Q: What is the target, and where is its site?

A: It is DarP, a ribosomal maturation protein from a gammaproteobacterium. The site is mostly helical, with some adjoining loop.

Q: The target sequence is: MRRRQIPGEPPPPSKGELRRRALALQELGDQLIDGPESLLAGLSLPEKLQDAIAQARRIRSHGALLRQRRYVAKLLRDLDAGPVQAALGALDATTRQDAARFRHAERWRDRLIDEGDPAIDAFLASCPGADRAVLAELVVRAVAERAGAGPAGAARALFRRVRELLEATTRAAADGPAPHARIDP

The starting binder, a 64-residue minibinder, is: SEEEARREFEREIRELVETRGPDPDRIGDAVKRWIRRQERERGLPEDRLWRMALRFLRRYPAAR

Predicted structure:
Amino acid sequence: MRRRQIPGEPPPPSKGELRRRALALQELGDQLIDGPESLLAGLSLPEKLQDAIAQARRIRSHGALLRQRRYVAKLLRDLDAGPVQAALGALDATTRQDAARFRHAERWRDRLIDEGDPAIDAFLASCPGADRAVLAELVVRAVAERAGAGPAGAARALFRRVRELLEATTRAAADGPAPHARIDP
Amino acid sequence: SEEEARREFEREIRELVETRGPDPDRIGDAVKRWIRRQERERGLPEDRLWRMALRFLRRYPAAR
């Protein structure tokens, strides 16, 4: 049963809340230490925190790493971590969305190679701006690559084109043409 | 006829693989040359020719 609050004062955090906050800061620090450089490049981290993260990444001793991770978490608590945590959360959501888009393009590539014409028909229904002959040629080369030996990039070329087409279709659905695409005669 | 075009394709691809190996770029180029020839000589639609080629290649073992 909760105690009645004193009017005009914020309620004190529970013991469970304090523990959750401490764990969240440690997890945030761990995400910064273990995350990709591209994630960190999107953040405006204080220099002291950047240096602490760089130090943590160089440590190979388990005990020393644990101490450095605690120091990173302390810096996050001692600084106003709210804007940094919000920015990291936004970058993490973008990273997950990019990963999902990557896997989606991979699935299409594999389906095009495995199924052939029915997959090409299905893909063009979802990406009507695609040139069928160009896509068919890429699929032909990728199918021949699977049938043959050697390190050819035909499946990679098909993947790149599929990803470009999927991205262009998404952009067309969300936005109009680029502002500088038209020049009057 | 379309059947003649298909048999010609299959012979050309088998010969290419036997003489030059199963290189994806060589096979892709051979498919494009065959398509242009069949369009010119038999009036067959490009889209149909791509479908014929892909159907064969998906079933063709590279090591024949």

How should I read the results?

A: All structures and effects on binding here are computed, not measured. Each round is compared with the template, the best design so far. Residues numbered above 100 belong to the target, and the others to the binder.

Q: Round one makes G28R and A62L. Gly28, in the binder's second helix, grazes Val140 and Arg141, and loop residue Ala62 grazes Ala147. What would you expect this to do to binding?

A: Probably weaken it, so the template stays. No reliable pose emerges. A new arginine beside Arg141 could bring crowding and charge repulsion, though Leu62 may contribute.

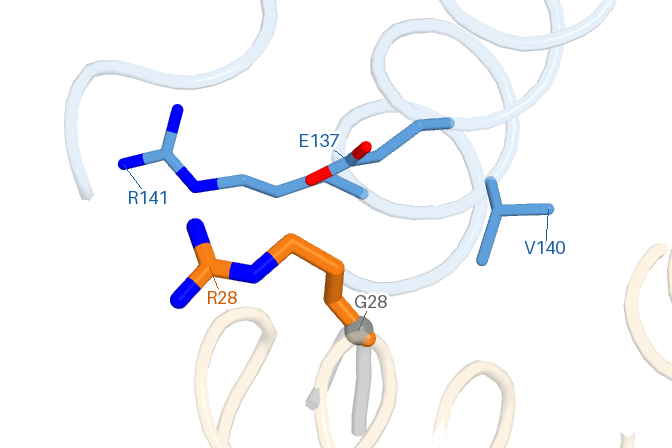
G28R near Glu137, Val140 and Arg141, with the old side chain gray, the new one orange and target residues blue. Only one of the repeated predictions is pictured each time, with dashes for its possible hydrogen bonds; the discussion ignores those that don't recur across predictions.

Q: Round two makes V31S, R55M and Y60L. Val31, in the second helix, rests on Val140; Arg55, in the third, brushes Asp117; loop residue Tyr60 has no lasting target contact. Should these enhance or reduce affinity?

A: They are expected to enhance it, and all three enter the template. Ser31 only grazes Val140, Met55 has no lasting contact, and Leu60 brushes Ala147. Elsewhere, Pro22 now packs against Ala147 and Ala63 against Gly148. The loops may settle closer to the target, but no single mutation can be credited.

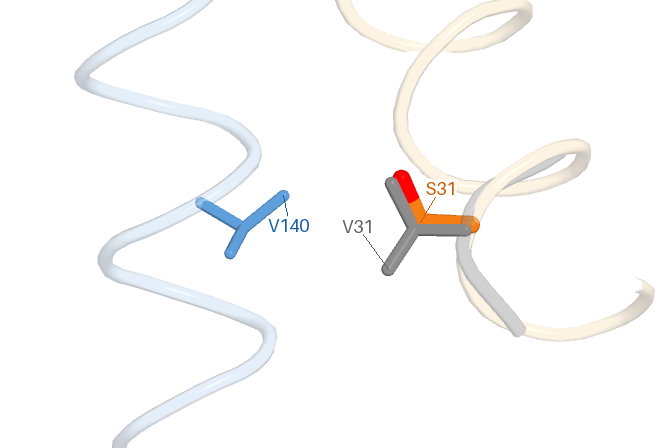
V31S beside Val140.

Q: Round three makes S31K and E46S. Ser31 lightly touches Val140, as third-helix Glu46 does Ala133. Is this likely to hurt the interaction?

A: Yes, it likely hurts badly, and the binder's placement becomes uncertain. A long, charged lysine may fit poorly by hydrophobic Val140, where the smaller valine and serine are accommodated.

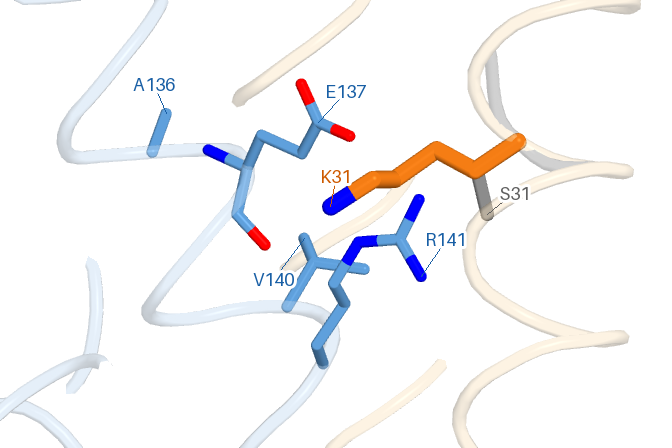
S31K overlaid on the template's pose, near Ala136, Glu137, Val140 and Arg141.

Q: Round four makes D25N, L54F and A62L. Second-helix Asp25 forms a salt bridge with Arg141, third-helix Leu54 packs against Gly116, Val139, Val140 and Val143, and Ala62 skims Ala147. What happens to binding?

A: It probably weakens greatly, with no dependable pose. Asparagine lacks the charge for the salt bridge, and a rigid phenyl ring may not fit where leucine does.

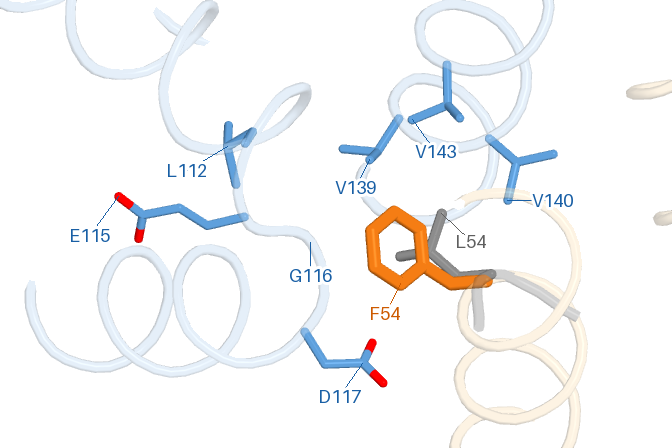
L54F among Gly116, Asp117, Val139, Val140 and Val143.

Q: Round five makes E46R and D47I in the third helix, where Glu46 brushes Ala133 and Asp47 lies against Arg132. Enhancing or reducing?

A: Expected to be strongly reducing, with no trustworthy pose. Removing two negative charges and adding a positive one plausibly makes this stretch a poor neighbor for Arg132.

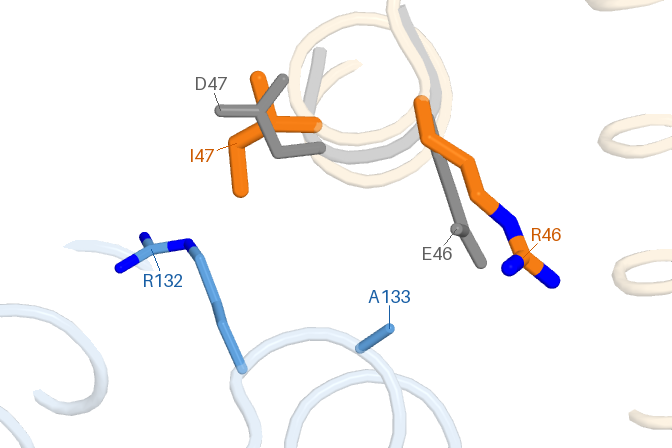
D47I and E46R overlaid on the template's pose, near Arg132 and Ala133.

Q: Round six makes D29I and E46L. Second-helix Asp29 pairs with Arg141, and Glu46 has slight contact with Ala133. Is the interaction likely to suffer?

A: Yes, probably severely, and the model finds no clear docking. Isoleucine cannot replace the salt bridge, and both mutations strip negative charge facing an arginine-bearing helix.

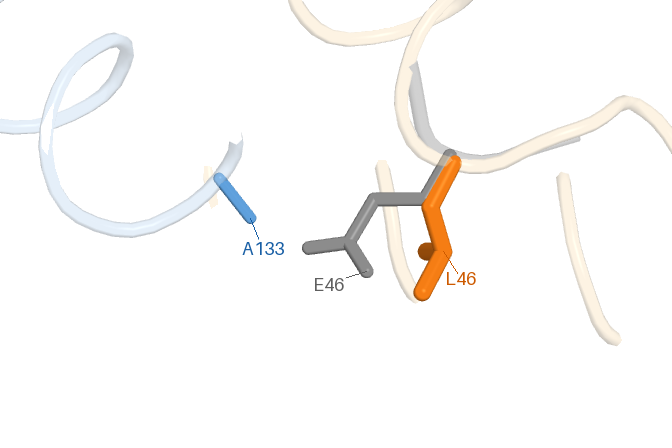
E46L overlaid on the template's pose, beside Ala133.

Q: Round seven makes E46F, R58I and A63L. Glu46 grazes Ala133, and loop residue Ala63 rests on Gly148. Third-helix Arg58 hydrogen-bonds to the backbone of Asp114 and packs against Glu115 and Val143. What would you expect?

A: Probably much weaker binding, without a reliable pose. Isoleucine has neither arginine's reach nor its side-chain hydrogen-bond donors, which may matter, though the other mutations could share the blame.

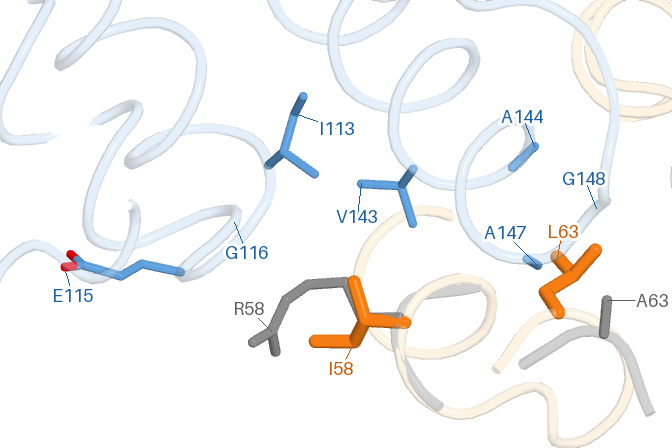
R58I and A63L overlaid on the template's pose, near Glu115, Val143, Ala147 and Gly148.

Q: Round eight makes L54F and A62Y. Leu54 sits against Gly116 and the target's three valines, while Ala62 just reaches Ala147. Which way should affinity move?

A: It is expected to fall sharply, and the pose is unresolved. This time the Asp25 side chain is retained, so the added bulk seems enough to do harm, though it is unclear at which position.

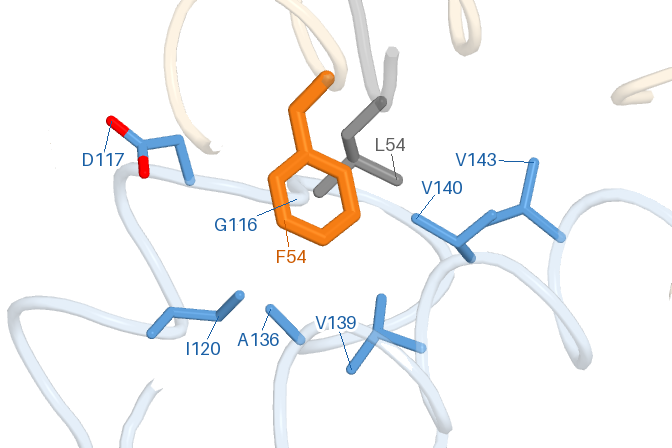
L54F among Gly116, Ile120, Ala136, Val139, Val140 and Val143.

Q: Round nine makes D47N and R58N. Asp47 contacts Arg132, and Arg58 reaches the Asp114 backbone, Glu115 and Val143. Is that likely to hurt?

A: Yes, likely a great deal, and no convincing complex forms. Asparagine keeps aspartate's shape but loses its attraction to Arg132, and at 58 it is probably too short to reach the target's backbone.

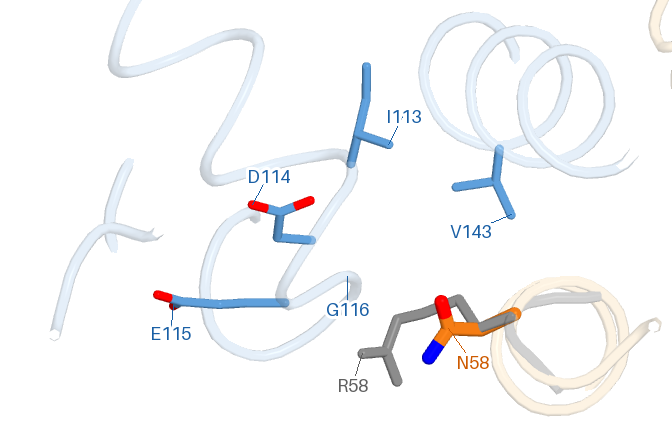
R58N overlaid on the template's pose, near Asp114, Glu115 and Val143.

Q: Round ten makes D29N, D47P and R58H. Asp29 bridges to Arg141, Asp47 leans on Arg132, and Arg58 hydrogen-bonds to Asp114. What should that do to binding strength?

A: Probably weaken it, again with an uncertain pose. All three lose charge that complements the target, and proline may disturb the helix. The contacts don't explain why the loss is milder than in round nine.

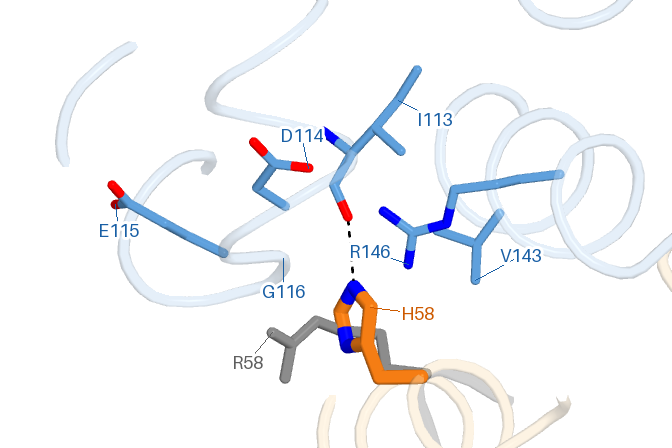
R58H near Asp114, Glu115, Val143 and Arg146.

Q: Round eleven makes D25M and L57Y. Asp25 pairs with Arg141, and third-helix Leu57 packs against Val140. Enhancing or reducing?

A: Expected to be heavily reducing, with no settled placement. Methionine gives up the salt bridge, and tyrosine may be too large for the space by Val140.

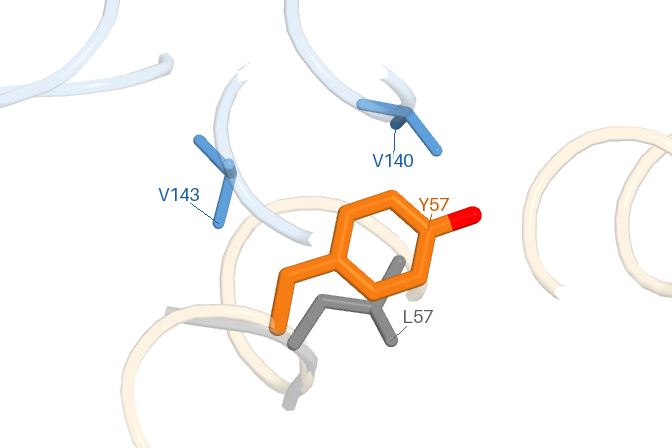
L57Y overlaid on the template's pose, near Val140 and Val143.

Q: Round twelve makes G28W, S31V and K32R in the second helix. Gly28 skims Arg141 and Ser31 skims Val140, while Lys32 forms a salt bridge with Glu137 and lies near Arg141. Is this likely to harm the interaction?

A: Yes, likely by a lot, and the docking is unreliable. Valine already occupies 31 in the starting design and arginine preserves the charge at 32, so I mainly suspect tryptophan's bulk where glycine lets the helices approach closely.

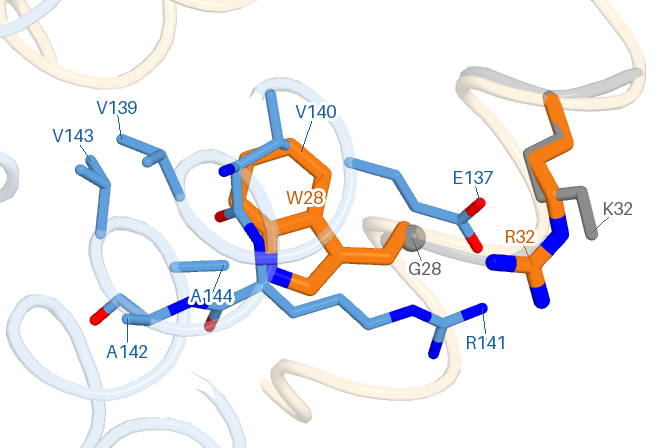
G28W and K32R overlaid on the template's pose, near Glu137, Val140, Arg141 and Ala144.

Q: Round thirteen makes D25R, S31V and W50R. Asp25 bridges to Arg141, Ser31 brushes Val140, and third-helix Trp50 covers Ala133, Ala136, Glu137 and Val140. What do you expect for binding?

A: Probably a steep loss, with no credible pose. Arg25 would face a like charge, and Arg50 would put a charge on a mostly nonpolar patch that suits a broad ring.

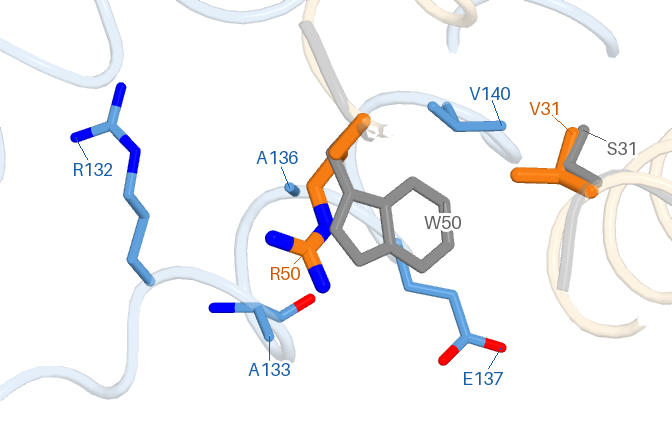
W50R and S31V overlaid on the template's pose, near Ala133, Ala136, Glu137 and Val140.

Q: Round fourteen makes P24H, D25S and L60M. Second-helix Pro24 rests on Ala144 and Glu145, Asp25 pairs with Arg141, and Leu60 grazes Ala147. Should affinity rise or fall?

A: It is expected to fall a long way, leaving the pose in doubt. Serine cannot form the salt bridge, and histidine may lose proline's compact fit.

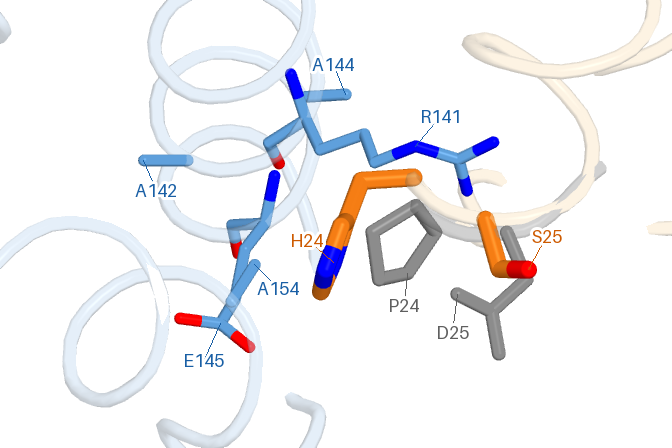
P24H and D25S overlaid on the template's pose, near Arg141, Ala144 and Glu145.

Q: Round fifteen makes E46M, L54Q and A62W. Glu46 and Ala62 lightly touch Ala133 and Ala147, respectively, and Leu54 nestles against Gly116 and the valines. Is this likely to hurt?

A: Yes, likely very much, and no firm placement results. Glutamine would bury a polar amide among hydrophobic side chains, and tryptophan may crowd the loop.

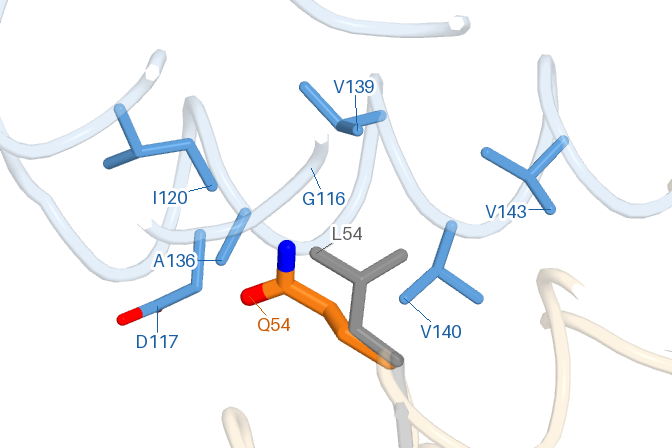
L54Q overlaid on the template's pose, among Gly116, Val139, Val140 and Val143.

Q: Round sixteen makes R51Y and L57T. Third-helix Arg51 forms salt bridges with Asp117 and Asp121, close to the like-charged Arg132, and Leu57 lies on Val140. What would that do to binding?

A: Probably weaken it greatly, with no dependable pose. Tyrosine relieves the repulsion but forfeits the salt bridges, and the smaller, more polar threonine may cover Val140 poorly.

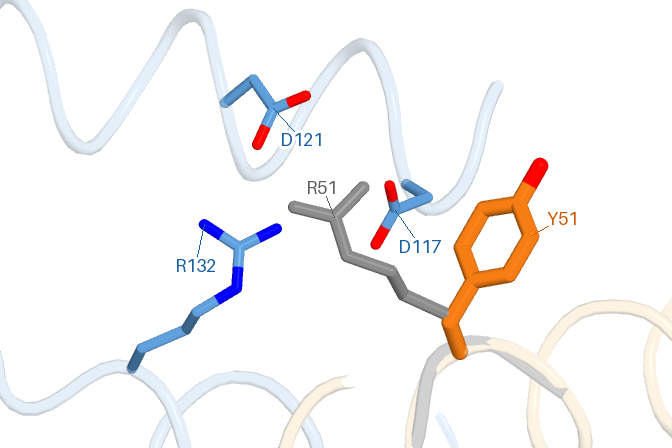
R51Y overlaid on the template's pose, near Asp117, Asp121 and Arg132.

Q: Round seventeen makes P22T and L57I. Loop residue Pro22 packs against Ala147 and Gly148, and Leu57 against Val140. Enhancing or reducing?

A: Expected to be strongly enhancing, and both enter the template. Thr22 keeps proline's contacts and adds Ala144, while Ile57 spans Val140, Val143 and Ala144. Isoleucine retains leucine's size and hydrophobicity, unlike tyrosine or threonine, and its branching may fit this surface better. Neither mutation is tested alone, so their shares are unknown.

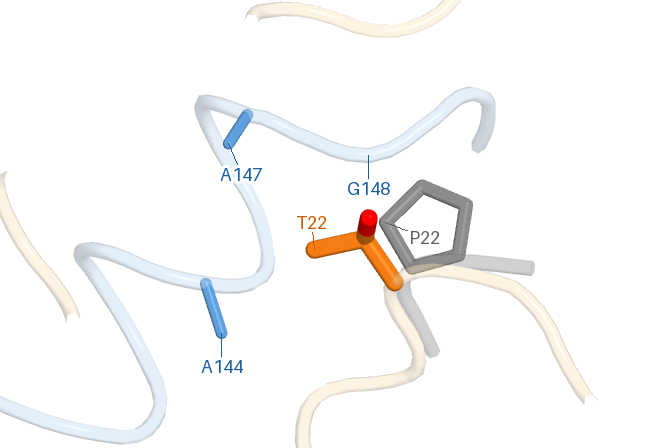
P22T near Ala144, Ala147 and Gly148.

Q: Which design is best overall?

A: The one from round seventeen, carrying P22T, V31S, R55M, L57I and Y60L. It has a confidently modelled interface and is predicted to bind far better than the start. Its sequence is: SEEEARREFEREIRELVETRGTDPDRIGDASKRWIRRQERERGLPEDRLWRMALMFIRRLPAAR

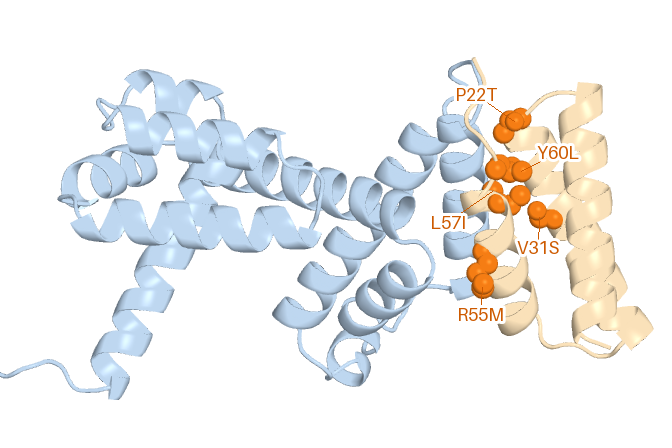
The whole final complex, with the target pale blue, the binder pale orange and side chains that differ from the start as orange spheres.

Q: What does this target want from a binder?

A: The predictions favor a close-fitting hydrophobic center around Val140: a broad ring like Trp50, and medium aliphatic side chains like Leu54 and Ile57. Compact Thr22, Pro24 and Ala63, along with Ile27, extend the packing toward Ala144, Ala147 and Gly148.

Around that center, they favor complementary charges: Asp25 and Asp29 for Arg141, Lys32 for Glu137, Arg51 for Asp121, and acidic residues at 46 and 47 toward Arg132. Position 58 appears to need a long hydrogen-bond donor to reach the Asp114 backbone.

They disfavor removing those charges, enlarging Gly28 or Ala62, placing lysine at 31, and putting aromatic or polar residues at 54 or 57. Since every round combines mutations, each preference for a single position remains an inference.